The starting design, a 91-residue minibinder, lay across the strands and loops of a Nudix hydrolase domain-containing protein from a Chitinophagaceae bacterium. All structures and binding outcomes described here were computed, not measured.

Target sequence: MINQDGRILIRAGGGLVVNEKGEVLFMFRRGKWDLPKGKLDPGETLEACALREVTEETGVQKPELIKFLLITEHEYEERGLAIRKKTYWYLMKTNSHQPLVPQFEEDITELKWIGPDDYKIVQQNTYPGIIEVLKAGGIFY

Starting binder sequence: LKNVEEIDFSKYTGDEIAEVLKKATVDQRLIALKLIMKQASPKQKKEVNKYQEELGPLIGQVFSDAAASDDDAPKKNGGFEFTFEVDEDNQ

A model of the two together, with the target as the first chain:
Amino acid sequence: MINQDGRILIRAGGGLVVNEKGEVLFMFRRGKWDLPKGKLDPGETLEACALREVTEETGVQKPELIKFLLITEHEYEERGLAIRKKTYWYLMKTNSHQPLVPQFEEDITELKWIGPDDYKIVQQNTYPGIIEVLKAGGIFY
Amino acid sequence: LKNVEEIDFSKYTGDEIAEVLKKATVDQRLIALKLIMKQASPKQKKEVNKYQEELGPLIGQVFSDAAASDDDAPKKNGGFEFTFEVDEDNQ
């Protein structure tokens, strides 16, 4: 018997953004380290969504999209509606010589280029899905 | 749009479901979504999903007035793309 009580699917795009020094762009949001991501706009491709969200949340301009990495998922309930959110992650490259502008309206209070020597602090205070993204990108793992 | 809470969406085409969602107020749309999730078959949901570009902003309004989950900050205006999840095995 196939379950007909499915969820509402919401898709999002996010970026694993790496600079020329091999550092990853992290943002500090609501007490945890995270990667830039956001919900897909109607009619938008997932690649365009990921690029747009990186720029909106971090100020990074025109990052180079390299490849798709993986989908992370989580389920939650909002207003009594059962939701599954799928985030499509893309490897992106940019340079370190540019201003970073945290999107304050999204509760982003800090942006930081994180290299291998600093990663332990991030690893101790991030989401399991972010660790999956880093592994898929071969970053710090 | 009257008595949205009494609609039996299992008797509607995907086109008719989409029209209900377009004509509904934000509060009615929340009620309709709950009923559609419980009543519509995978085939009906797949048909409604064809309207996702048109329906996305309207459905997004249902969530924009509530406190967001910890996962994402609220997206003001414009909504977001959404679909009803269907089982891949049903083709």

The binder's second helix and Phe63 gathered around target Leu81. Its acidic fourth helix lay by target Arg29, Arg30 and Lys85, and its tail made backbone hydrogen bonds to target Arg7, Leu9 and Leu40. Each round applied three changes to the best design so far, called the template.

Round 1 introduced F63Y, D70E and K75Y. Phe63 had packed against target Glu78, Leu81 and Ile83, the Asp70 backbone had bonded to target Arg30, and Lys75 had formed salt bridges with target Asp41 and Glu53. Checked in silico, the variant looked like a downgrade and was dropped. Tyr63 kept the packing, but Glu70 and Tyr75 made no lasting contact. The lost polar contacts may have contributed.

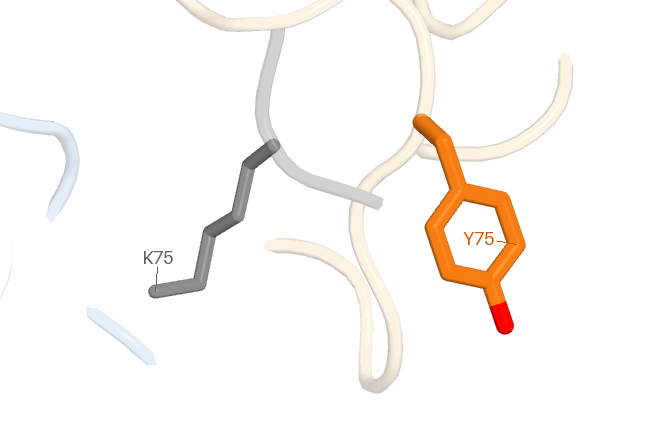
K75Y, with the old binder overlaid on the new pose and no target residue near enough to draw; close-ups show old side chains gray, new ones orange and target residues blue. These views use one predicted model apiece and draw its polar contacts as dashes; the text follows the consensus of the predictions, so the two can differ.

Round 2 combined M37Y, S41Y and A67T. Only Met37 had engaged the target, at Arg7, Ile8 and Ala82. The changes made for a far worse predicted binder and were discarded. No reliable pose emerged. A rigid aromatic ring may not fit where flexible methionine did, although the other changes could also be responsible.

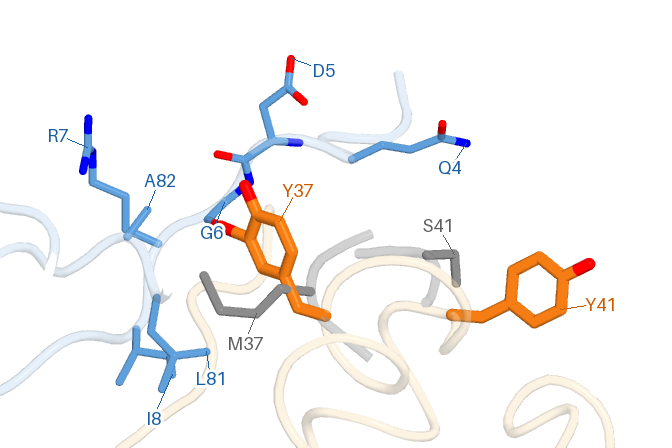
M37Y and S41Y near target Gly6, Arg7, Ile8 and Ala82.

Round 3 tested D70N, F80Y and E81I. Asp70 had bonded to target Arg30, Phe80 had rested on target Ile10 and Lys39, and Glu81 had paired with target Arg11 and bonded to the Leu40 backbone. The predicted outcome was a more stable complex, and the variant became the template. Tyr80 kept its predecessor's contacts, Ile81 shifted onto target Asp41 and Pro42, and Asn70 only grazed the target. Binder Phe82 also reached target Ile10. Added packing may have offset the lost salt bridge, but the contacts gave no clear explanation.

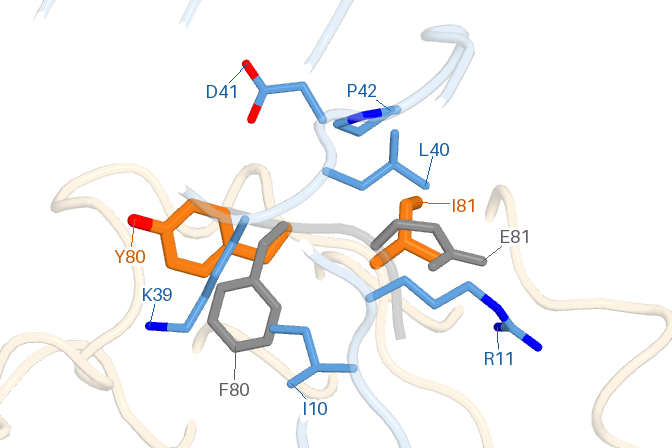
E81I and F80Y beside target Ile10, Arg11, Lys39 and Pro42.

Round 4 made L33I, A73K and Y80D. Leu33 had touched target Leu81, the Ala73 backbone had bonded to target Lys39, and Tyr80 had covered target Ile10 and Lys39. The model left the interface about as strong as before, and the template stood. Ile33 additionally reached target Ile8, and Asp80 traded packing for a salt bridge with target Lys39, while Lys73 brought a positive charge near target Arg30. Gains and losses plausibly cancelled.

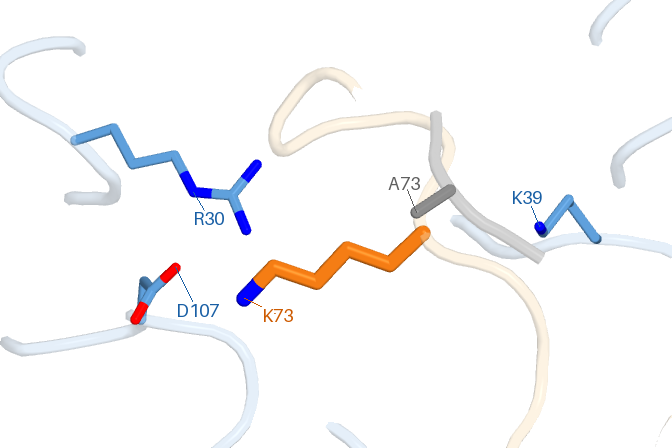
A73K near target Arg30, Lys39 and Asp107.

Round 5 applied D71E, D72N and Y80F. Asp71 had paired with target Lys37 while lying near the like-charged Asp34. Asp72 had engaged target Lys39, His74, Tyr76 and Lys85, and Tyr80 had lain on target Ile10 and Lys39. All told, the variant was predicted to bind about the same and was not kept. Phe80 preserved the packing, whereas Glu71 and Asn72 merely brushed target Arg30. The two aspartates' contacts and the tyrosine hydroxyl therefore appeared to add little overall.

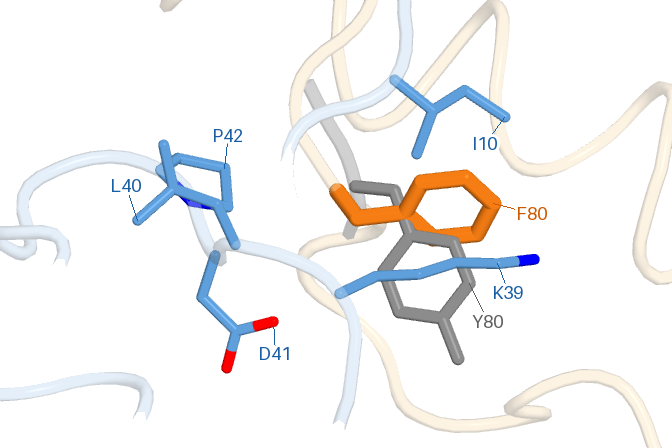
Y80F beside target Ile10 and Lys39.

Round 6 brought K34M, K75I and Y80L. Lys34 had bonded to the backbone of target Arg79 and packed on Gly80 and Leu81, Lys75 had sat near target Arg52, and Tyr80 had touched target Ile10 and Lys39. In silico, this looked like a major downgrade, and the template remained. The complex could not be modelled with confidence. Because position 80 had tolerated even aspartate, suspicion fell more on the lysine replacements, and methionine could not reproduce Lys34's side-chain hydrogen bond.

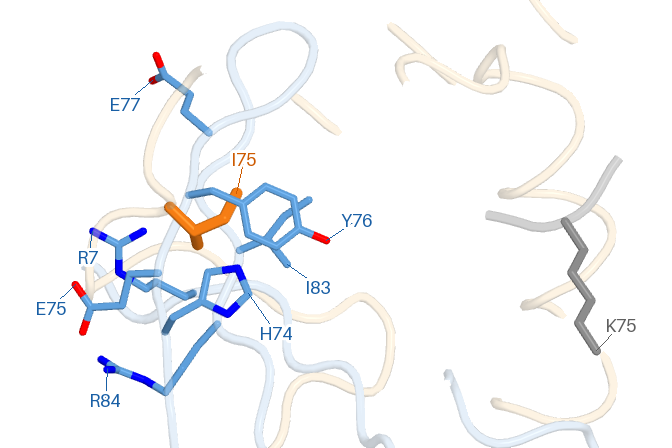
K75I, overlaid on the earlier pose, near target His74, Tyr76 and Ile83.

Round 7 examined A18F, I81D and T83S. Ala18 had no steady contact, Ile81 had packed on target Asp41 and Pro42, and Thr83 had paired with the backbone of target Leu9. The changes made for a better predicted binder and were carried forward. Asp81 restored the salt bridge to target Arg11 and the backbone bond to Leu40 while still touching Pro42. Ser83 kept its backbone bond, Phe18 stayed out of contact, and binder Ile59 reached target Ile8. A short acid that supplies both charge pairing and packing was a likely contributor, though it was not tested alone.

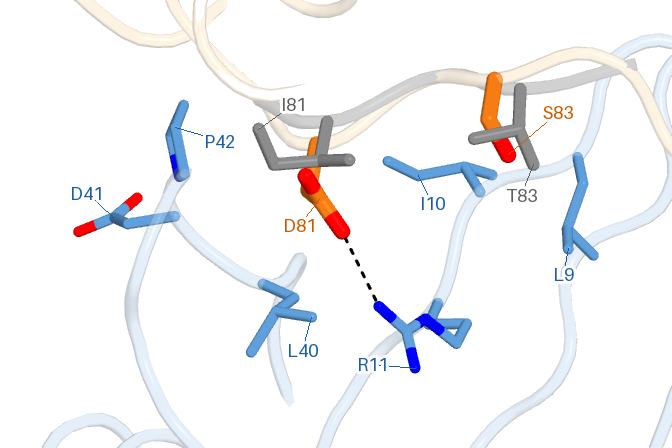
I81D and T83S along target Leu9, Arg11, Leu40 and Pro42.

Round 8 introduced L30P, Y51H and Q52Y. Leu30 had packed on target Arg79 and Leu81, Tyr51 had made no stable contact, and Gln52 had grazed target Arg11. The computed effect was to stabilize the complex, so this variant became the template. Tyr52 lay on target Pro42 and Gly43, and binder Met37 gained a backbone bond to target Gly6. Pro30 made little contact and His51 none. Aromatic rings pack well on proline and glycine, which may have outweighed the lost leucine contacts and the loss of Lys34's hydrogen bond.

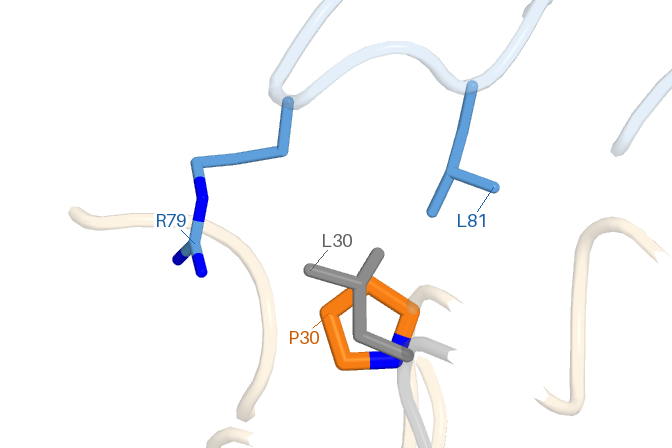
L30P next to target Arg79 and Leu81.

Round 9 combined P30F, F63N and F82Q. Pro30 had skimmed target Arg79 and Leu81, Phe63 had packed on both along with Glu78 and Ile83, and Phe82 had covered target Ile8 and Ile10. The model indicated a much weaker interface, and the changes were rejected. No dependable pose was found. Replacing two aromatic rings with polar amides probably deprived the target's hydrophobic strand residues of their partners.

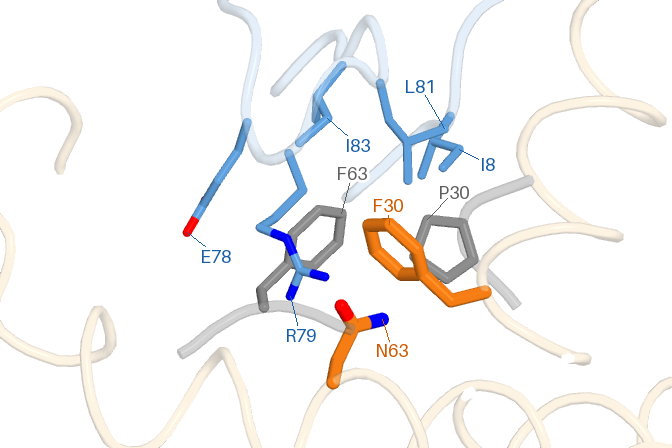
F63N and P30F, overlaid on the earlier pose, near target Arg79, Leu81 and Ile83.

Round 10 tested E19K, M37Y and K76W. Glu19 and Lys76 had no lasting contacts, while Met37 had nestled against target Gly6, Arg7, Ile8 and Ala82. Overall, the variant was predicted to bind far more weakly and was set aside. Its placement was again uncertain. A second such result with different accompanying changes strengthened the inference that tyrosine fits poorly at position 37.

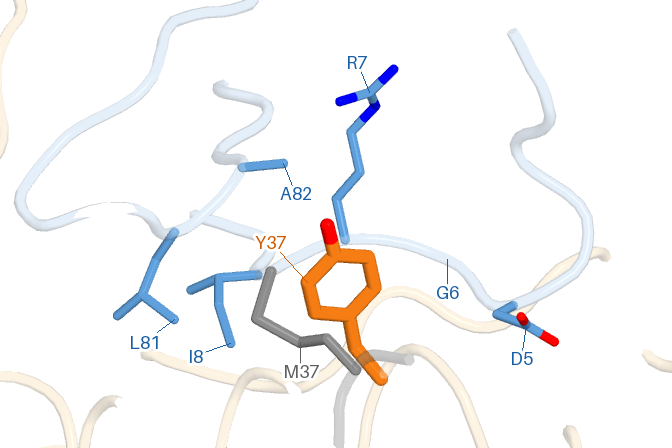
M37Y among target Gly6, Arg7, Ile8 and Ala82.

Round 11 made P30W, K45H and V62D. Pro30 had lightly touched target Arg79 and Leu81, Lys45 had grazed target Gly6, and Val62 had packed on target Arg79 and bonded to it through its own backbone. The computational check showed a large downgrade, leaving the template in place. The binder adopted a different pose, with Trp30 on target Arg79 and Leu81, His45 on target Ile2, and Asp62 disengaged. Added bulk at position 30 or the loss of valine may have displaced it.

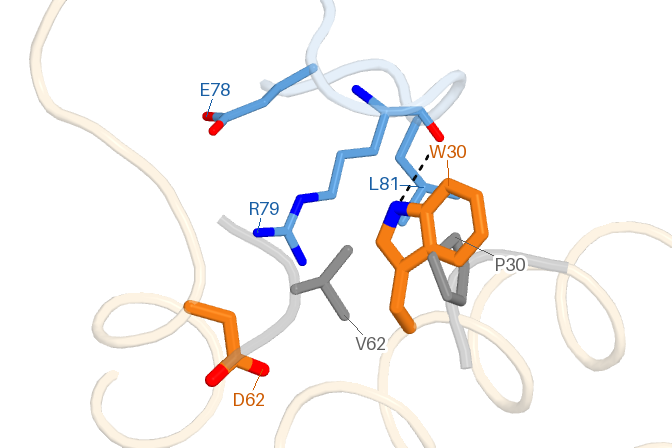
P30W and V62D near target Glu78, Arg79 and Leu81.

Round 12 applied K34I, N77S and D81I. Lys34 had packed on target Leu81, Asn77 had brushed target Asp41, and Asp81 had engaged target Arg11, Leu40 and Pro42. The result was a much poorer predicted binder, which was not retained. Ile34 kept its packing, Ser77 lost contact, and Met37 lost its bond to target Gly6. Ile81 held target Leu40 and Pro42 but could not pair with Arg11. Read with round 7, this suggested that aspartate suits the position better, even though isoleucine had been part of round 3's gain.

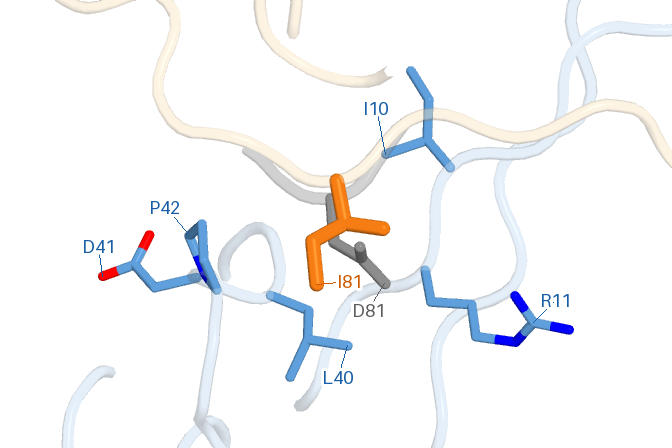
D81I beside target Arg11, Leu40 and Pro42.

Round 13 brought F63L, K75R and E85Q. Phe63 had spanned target Glu78, Arg79, Leu81 and Ile83, Lys75 had no steady partner, and Glu85 had paired with target Arg84 and the Arg7 backbone. The changes were predicted to destabilize the complex and were dropped. Leu63 reached only target Glu78 and Ile83, and Gln85 lost the salt bridge. Arg75 paired with target Asp41 but approached Arg52, and apparently did not compensate for the smaller side chain and the missing acid.

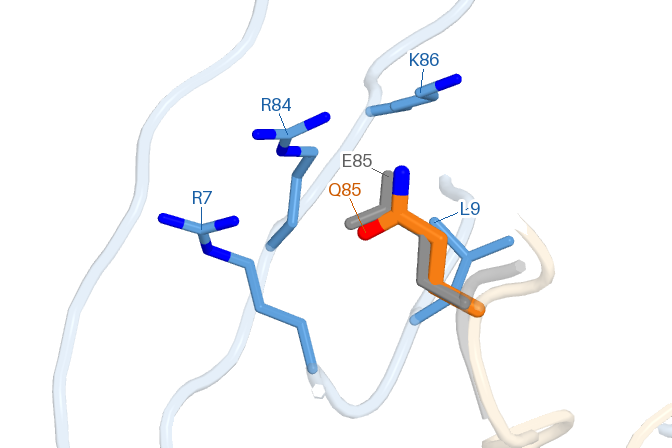
E85Q near target Arg7, Arg84 and Lys86.

Round 14 examined K34S, F63K and S64H. Lys34 and Phe63 had both packed on target Leu81, the ring also covering Ile83, while Ser64 had no stable contact. According to the model, the interface weakened sharply, and the template was kept. No pose could be assigned with confidence. Shortening one side chain and charging the other probably stripped hydrophobic cover from target Leu81.

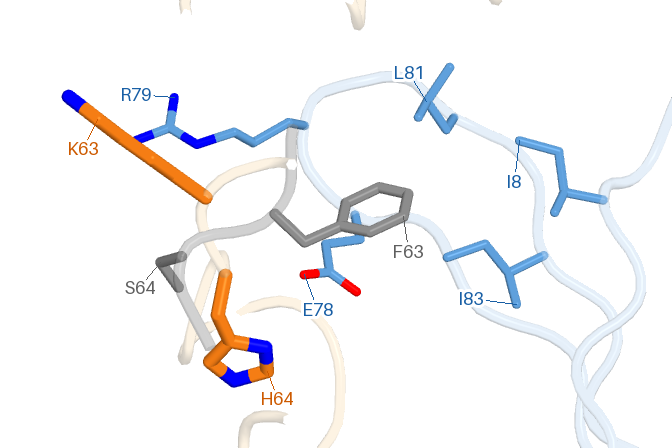
F63K and S64H near target Arg79, Leu81 and Ile83.

Round 15 combined Y80F, D81Y and E85D. Tyr80 had rested on target Lys39, and Asp81 and Glu85 had formed salt bridges with target Arg11 and Arg84, respectively. On balance, the variant was expected to bind far more weakly and was discarded. It yielded no trustworthy pose. Since Y80F had been tolerated earlier, the bulky, uncharged Tyr81 or the shorter reach of Asp85 seemed the likelier cause.

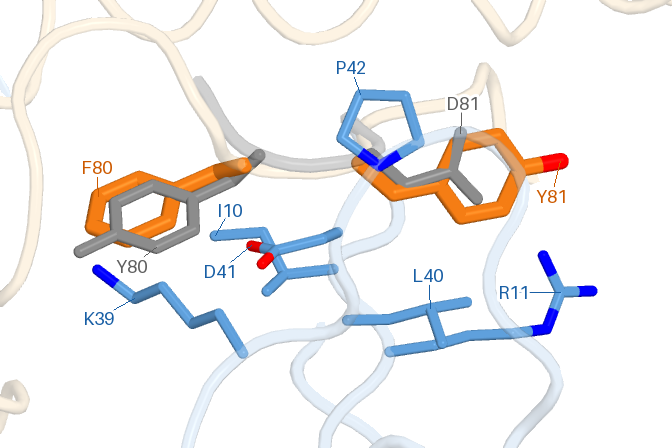
D81Y and Y80F beside target Arg11, Lys39 and Pro42.

Round 16 introduced Y52Q, A66L and D81P. Tyr52 had covered target Pro42 and Gly43, Ala66 had no steady contact, and Asp81 had held target Arg11, Leu40 and Pro42. Assessed in silico, the variant was a severe downgrade and was not adopted. Gln52 lost contact, and Pro81, which has neither a charge nor a backbone NH, touched only target Lys39. New packing of Leu66 on target Glu78 and Arg79 apparently could not make up for these losses.

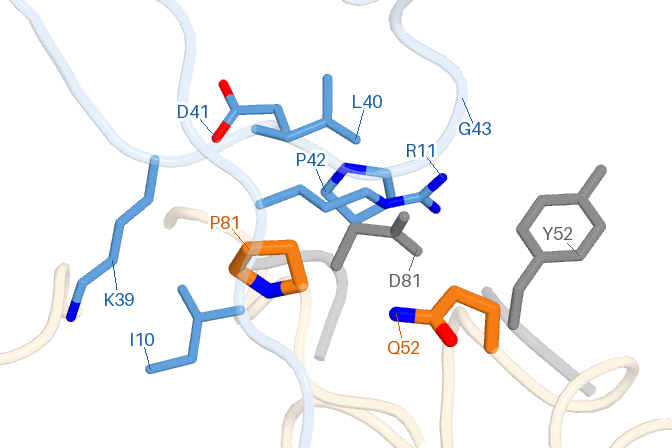
D81P and Y52Q near target Arg11, Leu40, Pro42 and Gly43.

The round 8 template was the best design overall, with a confidently modelled interface and far better predicted binding than the start. It carried A18F, L30P, Y51H, Q52Y, D70N, F80Y, E81D and T83S.

Final binder sequence: LKNVEEIDFSKYTGDEIFEVLKKATVDQRPIALKLIMKQASPKQKKEVNKHYEELGPLIGQVFSDAAASNDDAPKKNGGYDFSFEVDEDNQ

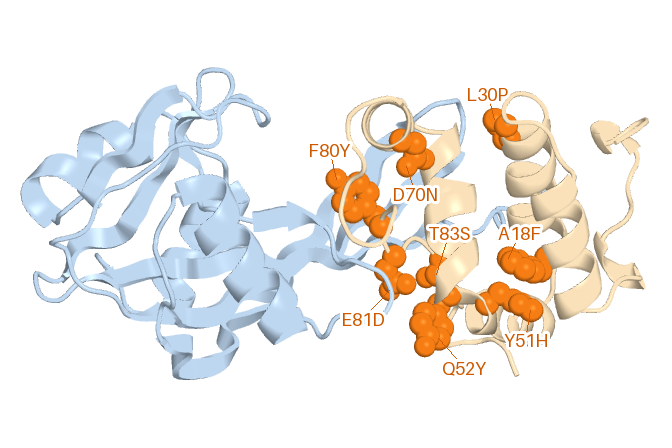
The final complex, with the target pale blue, the binder pale orange and side chains that differ from the start as orange spheres.

The predictions favored hydrophobic cover for the target's strands: binder Phe63 over target Leu81 and Ile83, Leu33 and Lys34 against Leu81, a flexible Met37 by Ile8 and Ala82, and Phe82 over Ile8 and Ile10. They also favored binder Tyr52 on target Pro42 and Gly43, and Val62 against target Arg79. The preferred tail made backbone bonds from positions 81, 83 and 85, with Asp81 and Glu85 pairing with target Arg11 and Arg84. Position 80 and the acids at 71 and 72 appeared more tolerant. Although no change was tested alone, the predictions argued against tyrosine at 37, large aromatics at 30, replacing Lys34 or Phe63, and removing the acid from position 81 of the final design.